Designing a minibinder for S-adenosylmethionine decarboxylase

The target is an archaeal S-adenosylmethionine decarboxylase proenzyme, the precursor of an enzyme of polyamine synthesis. The site is a face of beta strands and their neighbouring loops, with a mixture of hydrophobic, polar and charged side chains.

Target sequence: MMVPRGHHIIGEVFADPEVLDDLEFIREVLLEATGIAGLNVLDVKFHKFEPVGVSGIILISESHVAIHTWPEDGYAAIDIFTCGDVEKCWEAYRHIISRMNVKHHIEMEIKRGLIEDEK

Starting binder, 67 residues: MSETERRFLRLRDRFRNGEVEPIDAMLQFSYLYAMANREGDLRLVEEIIAAIEDFAFAEYLRRRAAQ

Here is the predicted structure of the unmutated complex.
Amino acid sequence: MMVPRGHHIIGEVFADPEVLDDLEFIREVLLEATGIAGLNVLDVKFHKFEPVGVSGIILISESHVAIHTWPEDGYAAIDIFTCGDVEKCWEAYRHIISRMNVKHHIEMEIKRGLIEDEK
Amino acid sequence: MSETERRFLRLRDRFRNGEVEPIDAMLQFSYLYAMANREGDLRLVEEIIAAIEDFAFAEYLRRRAAQ
Repeated sequence: MMVPRGHHIIGEVFADPEVLDDLEFIREVLLEATGIAGLNVLDVKFHKFEPVGVSGIILISESHVAIHTWPEDGYAAIDIFTCGDVEKCWEAYRHIISRMNVKHHIEMEIKRGLIEDEK
Repeated sequence: MSETERRFLRLRDRFRNGEVEPIDAMLQFSYLYAMANREGDLRLVEEIIAAIEDFAFAEYLRRRAAQ
């Protein structure tokens, strides 16, 4: 049986510009999501752009949770990569979507580095 | 070559040379991925994703070795 070495969840979400430009709220939501999902946080970095926009990343043991927003378009890109438990990452993703009151979202999971499953 | 691709290649080189902290590099790679995606540059998207994945896997192995 072939299993992936990594899973990449890629989301494109649409939400209110005010939410997408609120760095403190976005930081709160992402940290909350990693905690609820039981992801082990190693480091955090967020950046506020002028005139609008937020970028943020949380490093976890198996990679990261990241978001980048374009409030002028009501759009955000979310990407979560893991070499570990992808279901925890989906749990975090779903929490983010819910808390940000996302109007419309499209996401996919990309499986990477397929290897033979050995004991 | 697009401005997004130029920024990606420079970041990748600087990171490989130890000139960028891992969290800063990962944040910027993720941002450039999002930019390339919005620009419709699918080849560049794949290259940036591959860089993210290579870095992520290397860090995972490093942390496991330290346990």

The binder's second helix runs past target Lys45, Ile57, His68 and Trp70, while its third meets target His8, Phe81, Cys83 and Arg112. All structures and outcomes here are a model's predictions, plausible but untested by experiment.

Each mutant is made from and compared with the template, meaning the best design so far. Mutations are always in the binder, and residues belong to the binder unless marked as the target's.

1. Briefly, what does L27R do to binding? It is predicted to impair it. Leu27, in the second helix, lies against target Lys45, Ser55, Gly56 and Ile57. Arginine keeps these neighbours, reaches target His47 and hydrogen-bonds to target Ser55. The added contacts probably cannot repay the cost of placing a positive charge in a partly hydrophobic patch beside a lysine. Leucine stays.

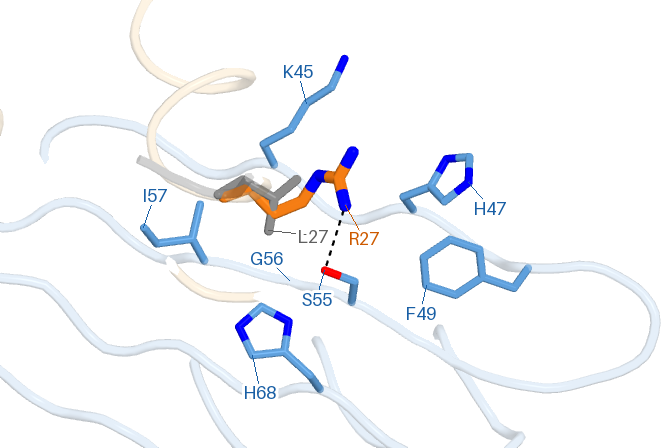
L27R, with the old side chain in gray, the new one in orange, and target residues including Lys45, His47, Ser55 and Ile57 in blue. In every panel, a dashed line is a polar contact in that particular model; the text follows the consensus of the predictions, so the two can differ.

2. Does S30T/Y33K bring stronger binding than the template's? Yes, stronger binding is predicted. In the second helix, Ser30 hydrogen-bonds to target His68 and Asp79. Threonine keeps the first bond and gains contact with target His64 and Ala66. Lys33, like the tyrosine before it, touches target Ile10, and it adds a salt bridge to target Asp79. Snugger packing, charge pairing or both could be responsible. This mutant becomes the template.

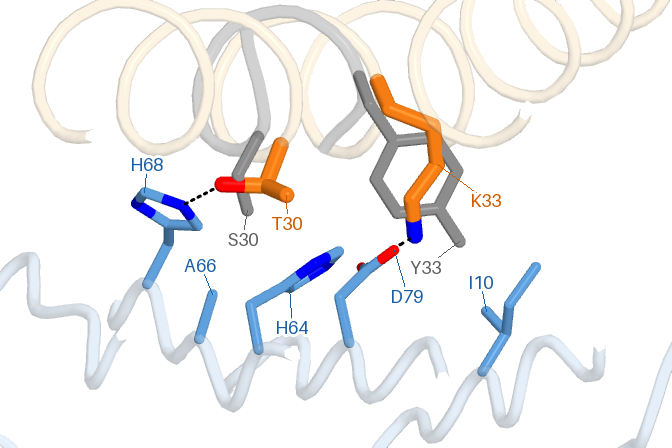
S30T/Y33K with target Ile10, His64, Ala66, His68 and Asp79.

3. Would you expect Y31V to help the binder engage the target? No, it is expected to hinder engagement. Tyr31, in the second helix, rests against target His68 and Trp70. Valine preserves the contact and backbone hydrogen bond with the histidine but falls short of the tryptophan. Losing that aromatic packing is the likely cost, and the template keeps tyrosine.

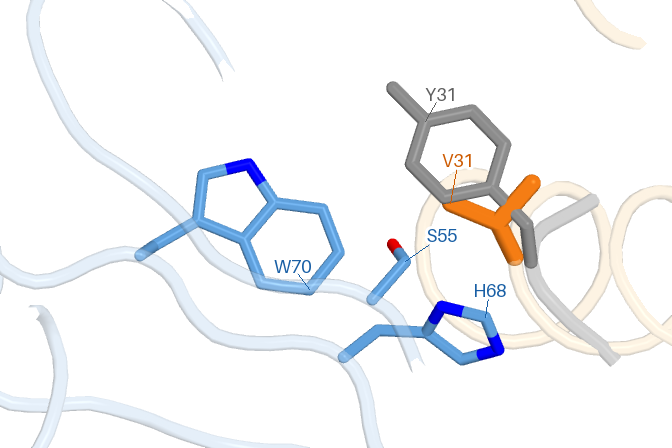
Y31V beside target Ser55, His68 and Trp70.

4. How would you rate R63Q as a change to binding? Neutral, by prediction. Arg63, late in the third helix, leans on target Leu42, whereas glutamine only grazes target Leu42 and Ser61. This peripheral contact seems to contribute little, and the template is unchanged.

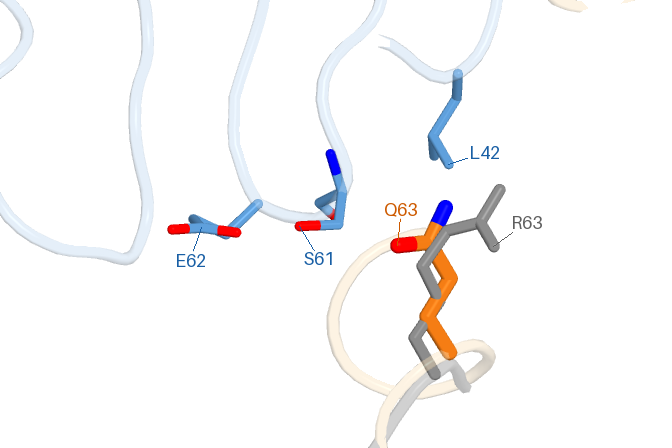
R63Q near target Leu42, Ser61 and Glu62.

5. Relative to the template, is the L27M mutant a tighter or a looser binder? Neither, as its predicted affinity is about the same. Methionine covers target Lys45, Ser55, Gly56 and Ile57 as leucine does, but misses target His68. Elsewhere, Glu46 loses a salt bridge to target Arg112. Taken with L27R, this suggests that hydrophobic character matters more than exact shape here. Leu27 is retained.

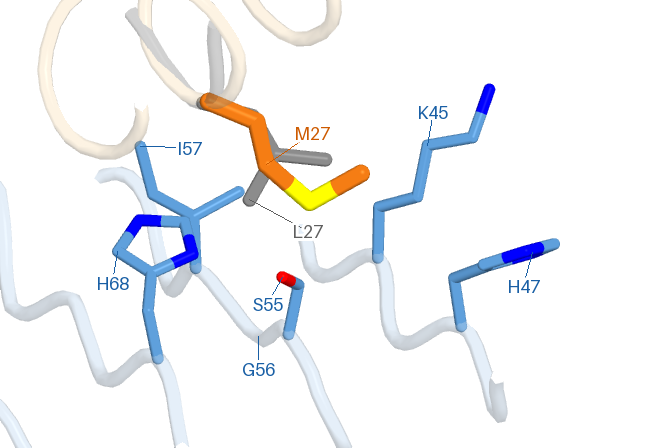
L27M among target Lys45, Ser55, Gly56, Ile57 and His68.

6. With I23R/D54S made, would you call the result a stronger or weaker binder? Far weaker, the model predicts. Ile23, in the second helix, nestles among target Asp43, Val44, Lys45, Ile57 and Leu59, while Asp54, in the third, forms a salt bridge with target Arg5. The mutant cannot be placed reliably on the target, so its contacts are unknown. Charge in a hydrophobic seat, loss of the salt bridge or both may be to blame. Neither mutation is kept.

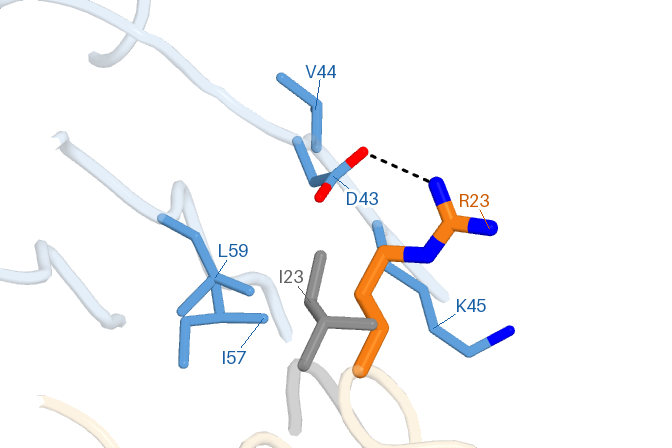
I23R with target Asp43, Val44, Lys45, Ile57 and Leu59.

7. In short, how does K33L/E46Q/F57M affect binding? It improves predicted binding. Leu33 gives up the lysine's salt bridge and only skims target Ile10 and Asp79. In the third helix, Gln46 loses the glutamate's pairing with target Arg112, while Met57 settles against target Arg5, Phe81 and Cys83, where phenylalanine made scant contact. Elsewhere, Leu27 gains a backbone hydrogen bond to target His68, and Glu53 a hydrogen bond to target His8. Flexible methionine may fit better, but it is not tested alone. All three mutations enter the template.

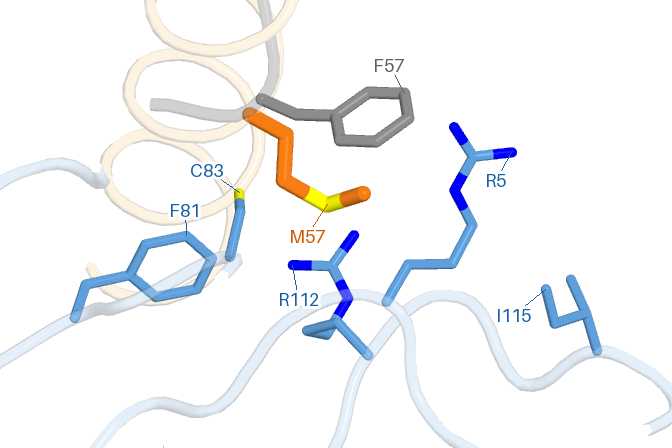
F57M beside target Arg5, Phe81 and Cys83.

8. Does L33K give stronger binding than the template has? No, computed binding roughly matches it. Lysine restores the salt bridge to target Asp79, which leucine hardly reaches. The pairing may only just repay the cost of stripping water from the charges. This also hints that the preceding gain comes from position 46, position 57 or both. Leu33 stays.

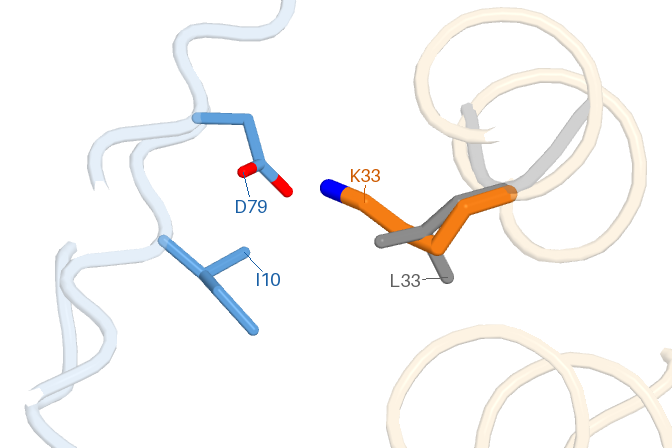
L33K with target Ile10 and Asp79.

9. Should A56N help the binder engage its target? No, engagement is predicted to suffer. Both alanine and asparagine touch target Phe81 from the third helix. In the mutant, however, Glu53 loses its hydrogen bond to target His8, Ile49 parts from target Ile110, and Arg38 from target Trp70. A larger, polar side chain may nudge the binder out of position. Alanine is kept.

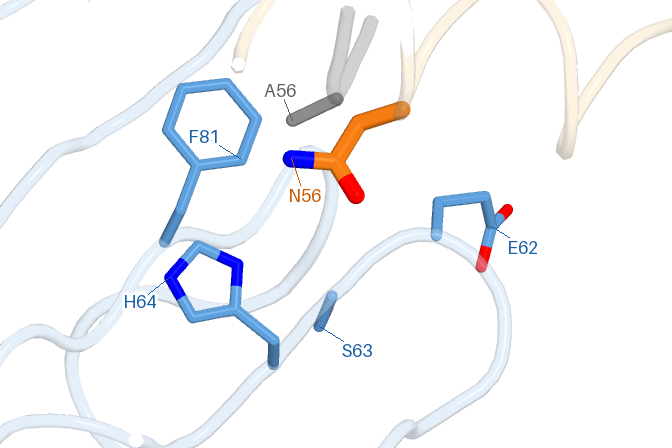
A56N near target Glu62, Ser63, His64 and Phe81.

10. How does I49L rate as a modification to binding? Most likely neutral, according to the model. Ile49, in the third helix, contacts target His8, Ile10 and Ile110, which the differently branched leucine merely brushes. Thr30 gains contact with target His64, while Leu27 loses its backbone bond to target His68. The interface appears to absorb these small shifts, and the template keeps isoleucine.

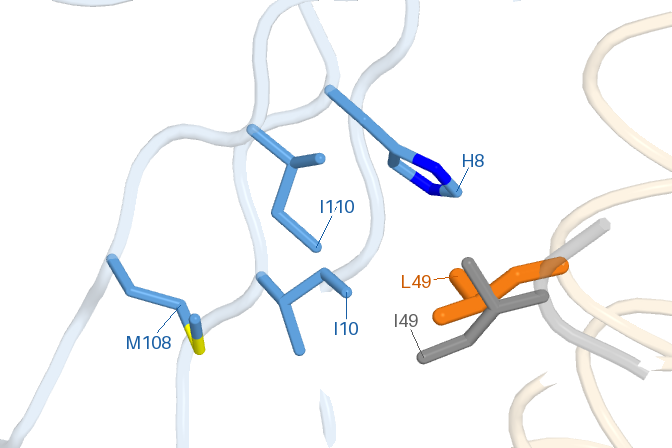
I49L among target His8, Ile10, Met108 and Ile110.

11. Compared with the template, does the E53Y mutant bind more tightly or more loosely? More tightly, by prediction. Glu53, in the third helix, touches target Phe81, hydrogen-bonds to target His8 and forms a salt bridge with target Arg112. Tyrosine gives up those polar bonds and lies against target Phe81, Arg112 and Gly113, while Met57 slips off target Phe81. A broad ring plausibly suits the flat aromatic and guanidinium groups here, and it is cheaper to bury than a carboxylate. Tyr53 joins the template.

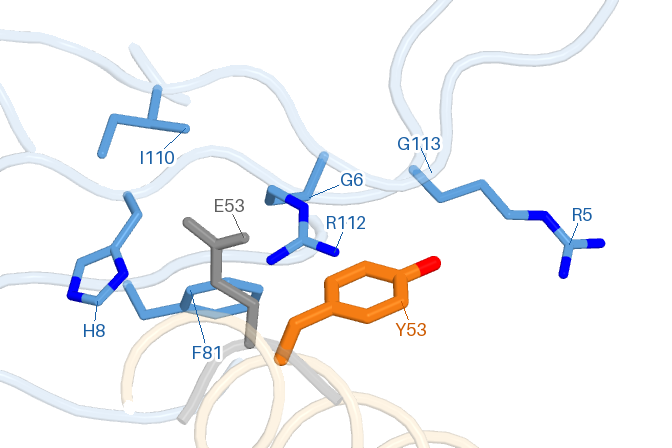
E53Y with target His8, Phe81, Arg112 and Gly113.

12. If T30L is made, is the result a stronger or weaker binder? A much weaker one is predicted. Thr30 fits against target His64, Ala66 and Asp79 and hydrogen-bonds to target His68. Leucine retains only the aspartate contact. Since serine and threonine both make the hydrogen bond, this spot seems to call for a small side chain with a hydroxyl. Threonine remains.

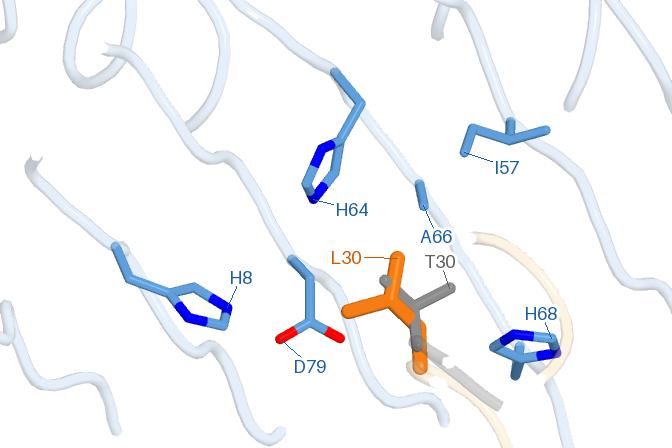
T30L among target His64, Ala66, His68 and Asp79.

13. Briefly, what do you make of Y53N/M57Q/R63H for binding? It greatly impairs modelled binding. Asn53 still meets target Phe81 and Arg112 but no longer reaches target Gly113. Gln57 keeps methionine's contact with target Cys83, and His63 touches target Ser61 in place of target Leu42. Trading ring and thioether surface for polar amides is a plausible cause, though the mutations' separate effects are unknown. The template stands.

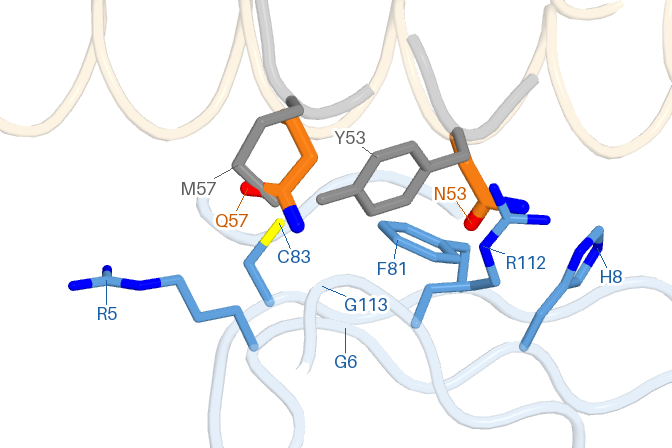
Y53N/M57Q with target Phe81, Cys83, Arg112 and Gly113.

14. Does R63W strengthen binding beyond the template's? No, predicted binding is about level. Tryptophan keeps arginine's contact with target Leu42 and adds target Ser61. As neither glutamine's lighter contact nor tryptophan's broader one makes a clear difference, this position probably bears little load. Arg63 stays.

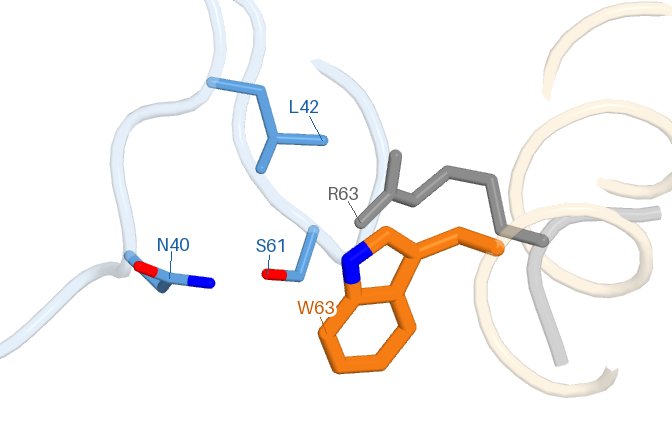
R63W near target Asn40, Leu42 and Ser61.

15. Would you expect A34I/Y53R/R63F to aid engagement? No, it is expected to hinder it severely. In the template, Ala34 in the second helix sits against target Trp70, Tyr53 covers target Phe81 and Arg112, and Arg63 touches target Leu42. The model finds no trustworthy arrangement for the mutant, leaving no new contacts to interpret. Isoleucine might crowd the tryptophan, and Arg53 might repel target Arg112. None of these mutations is carried forward.

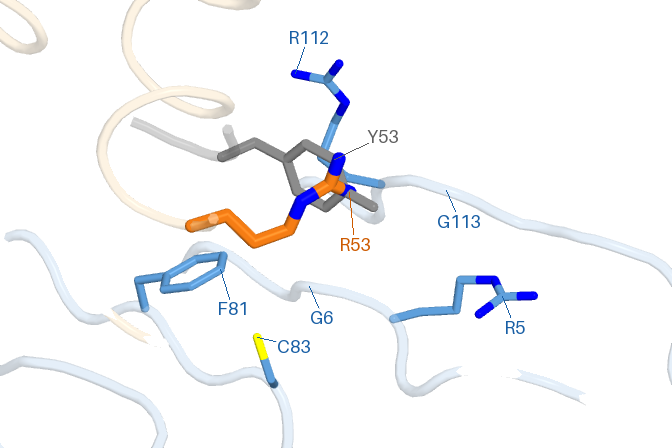
Y53R beside target Arg5, Phe81, Arg112 and Gly113.

16. Is the I23D/M26L/R38L mutant tighter or looser than the template? Far looser, as computed. Asp23 loses isoleucine's contacts with target Val44 and Ile57 and brings a negative charge close to target Asp43. Further along the second helix, Leu26 keeps methionine's contact with target Ile57 but misses target His64. Leu38 stays on target Tyr75 and gains target Trp70, at the price of arginine's salt bridge to target Asp73. Repulsion at position 23 is a likely contributor, although any of these losses could matter. The template is unchanged.

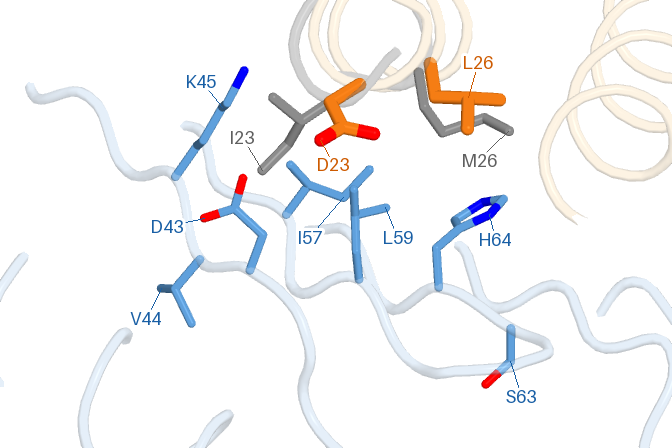
I23D/M26L with target Asp43, Lys45, Ile57, Leu59 and His64.

17. Would you call the I23F/D24N/R63A mutant a stronger or weaker binder? Weaker, by prediction. Phe23 keeps all of isoleucine's neighbours and adds target Ile58. Next door, Asn24 replaces aspartate's salt bridge to target Lys45 with a hydrogen bond, while Ala63 lets go of target Leu42. Given the tolerance seen at position 63, the bulkier ring or the lost charge pair seems the likelier cause. These mutations are not kept.

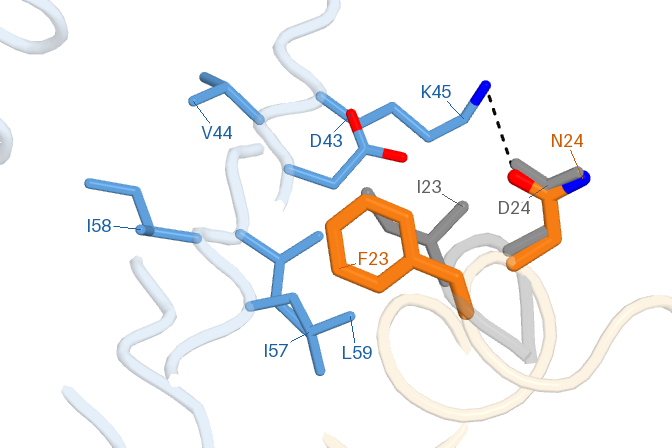
I23F/D24N with target Asp43, Lys45, Ile57, Ile58 and Leu59.

The best design overall is mutant 11, which carries S30T/Y33L/E46Q/E53Y/F57M relative to the start. It is predicted to bind far better than the starting binder, and its interface is modelled with confidence.

Final sequence: MSETERRFLRLRDRFRNGEVEPIDAMLQFTYLLAMANREGDLRLVQEIIAAIYDFAMAEYLRRRAAQ

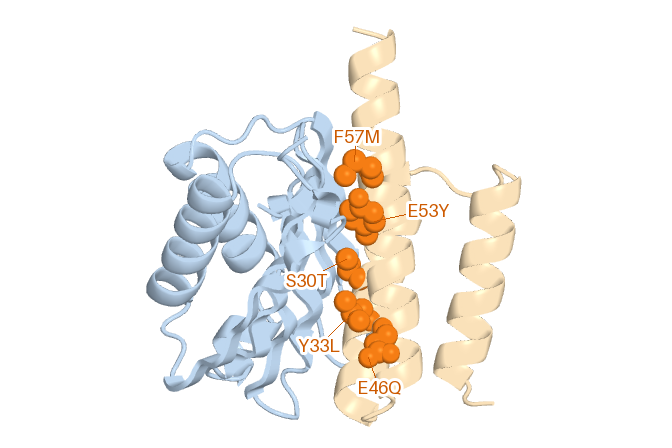
The final complex, with the target in pale blue, the binder in pale orange, and side chains that differ from the start as orange spheres.

What does this target want from a binder? Along the second helix, the predictions favor hydrophobic side chains over target Ile57: isoleucine at position 23, and leucine or methionine at 27. They favor a small hydroxyl-bearing residue at 30, bonded to target His68, and an aromatic ring at 31 that reaches target Trp70. The best design also pairs Asp24 with target Lys45 and Arg38 with target Asp73, though neither salt bridge is tested alone.

Along the third helix, the predictions favor tyrosine at 53, against target Phe81 and Arg112, and a compact alanine at 56. Methionine at 57, beside target Cys83, has support only from combined mutations. Positions 33, 49 and 63 tolerate the single substitutions tried.

The predictions argue against arginine at 27, a bulky nonpolar residue at 30, a short side chain at 31 and a larger polar one at 56. Less directly, they discourage charge at 23 and asparagine or arginine at 53. On this surface, well-fitted packing appears to be a better guide to predicted binding than simply adding salt bridges.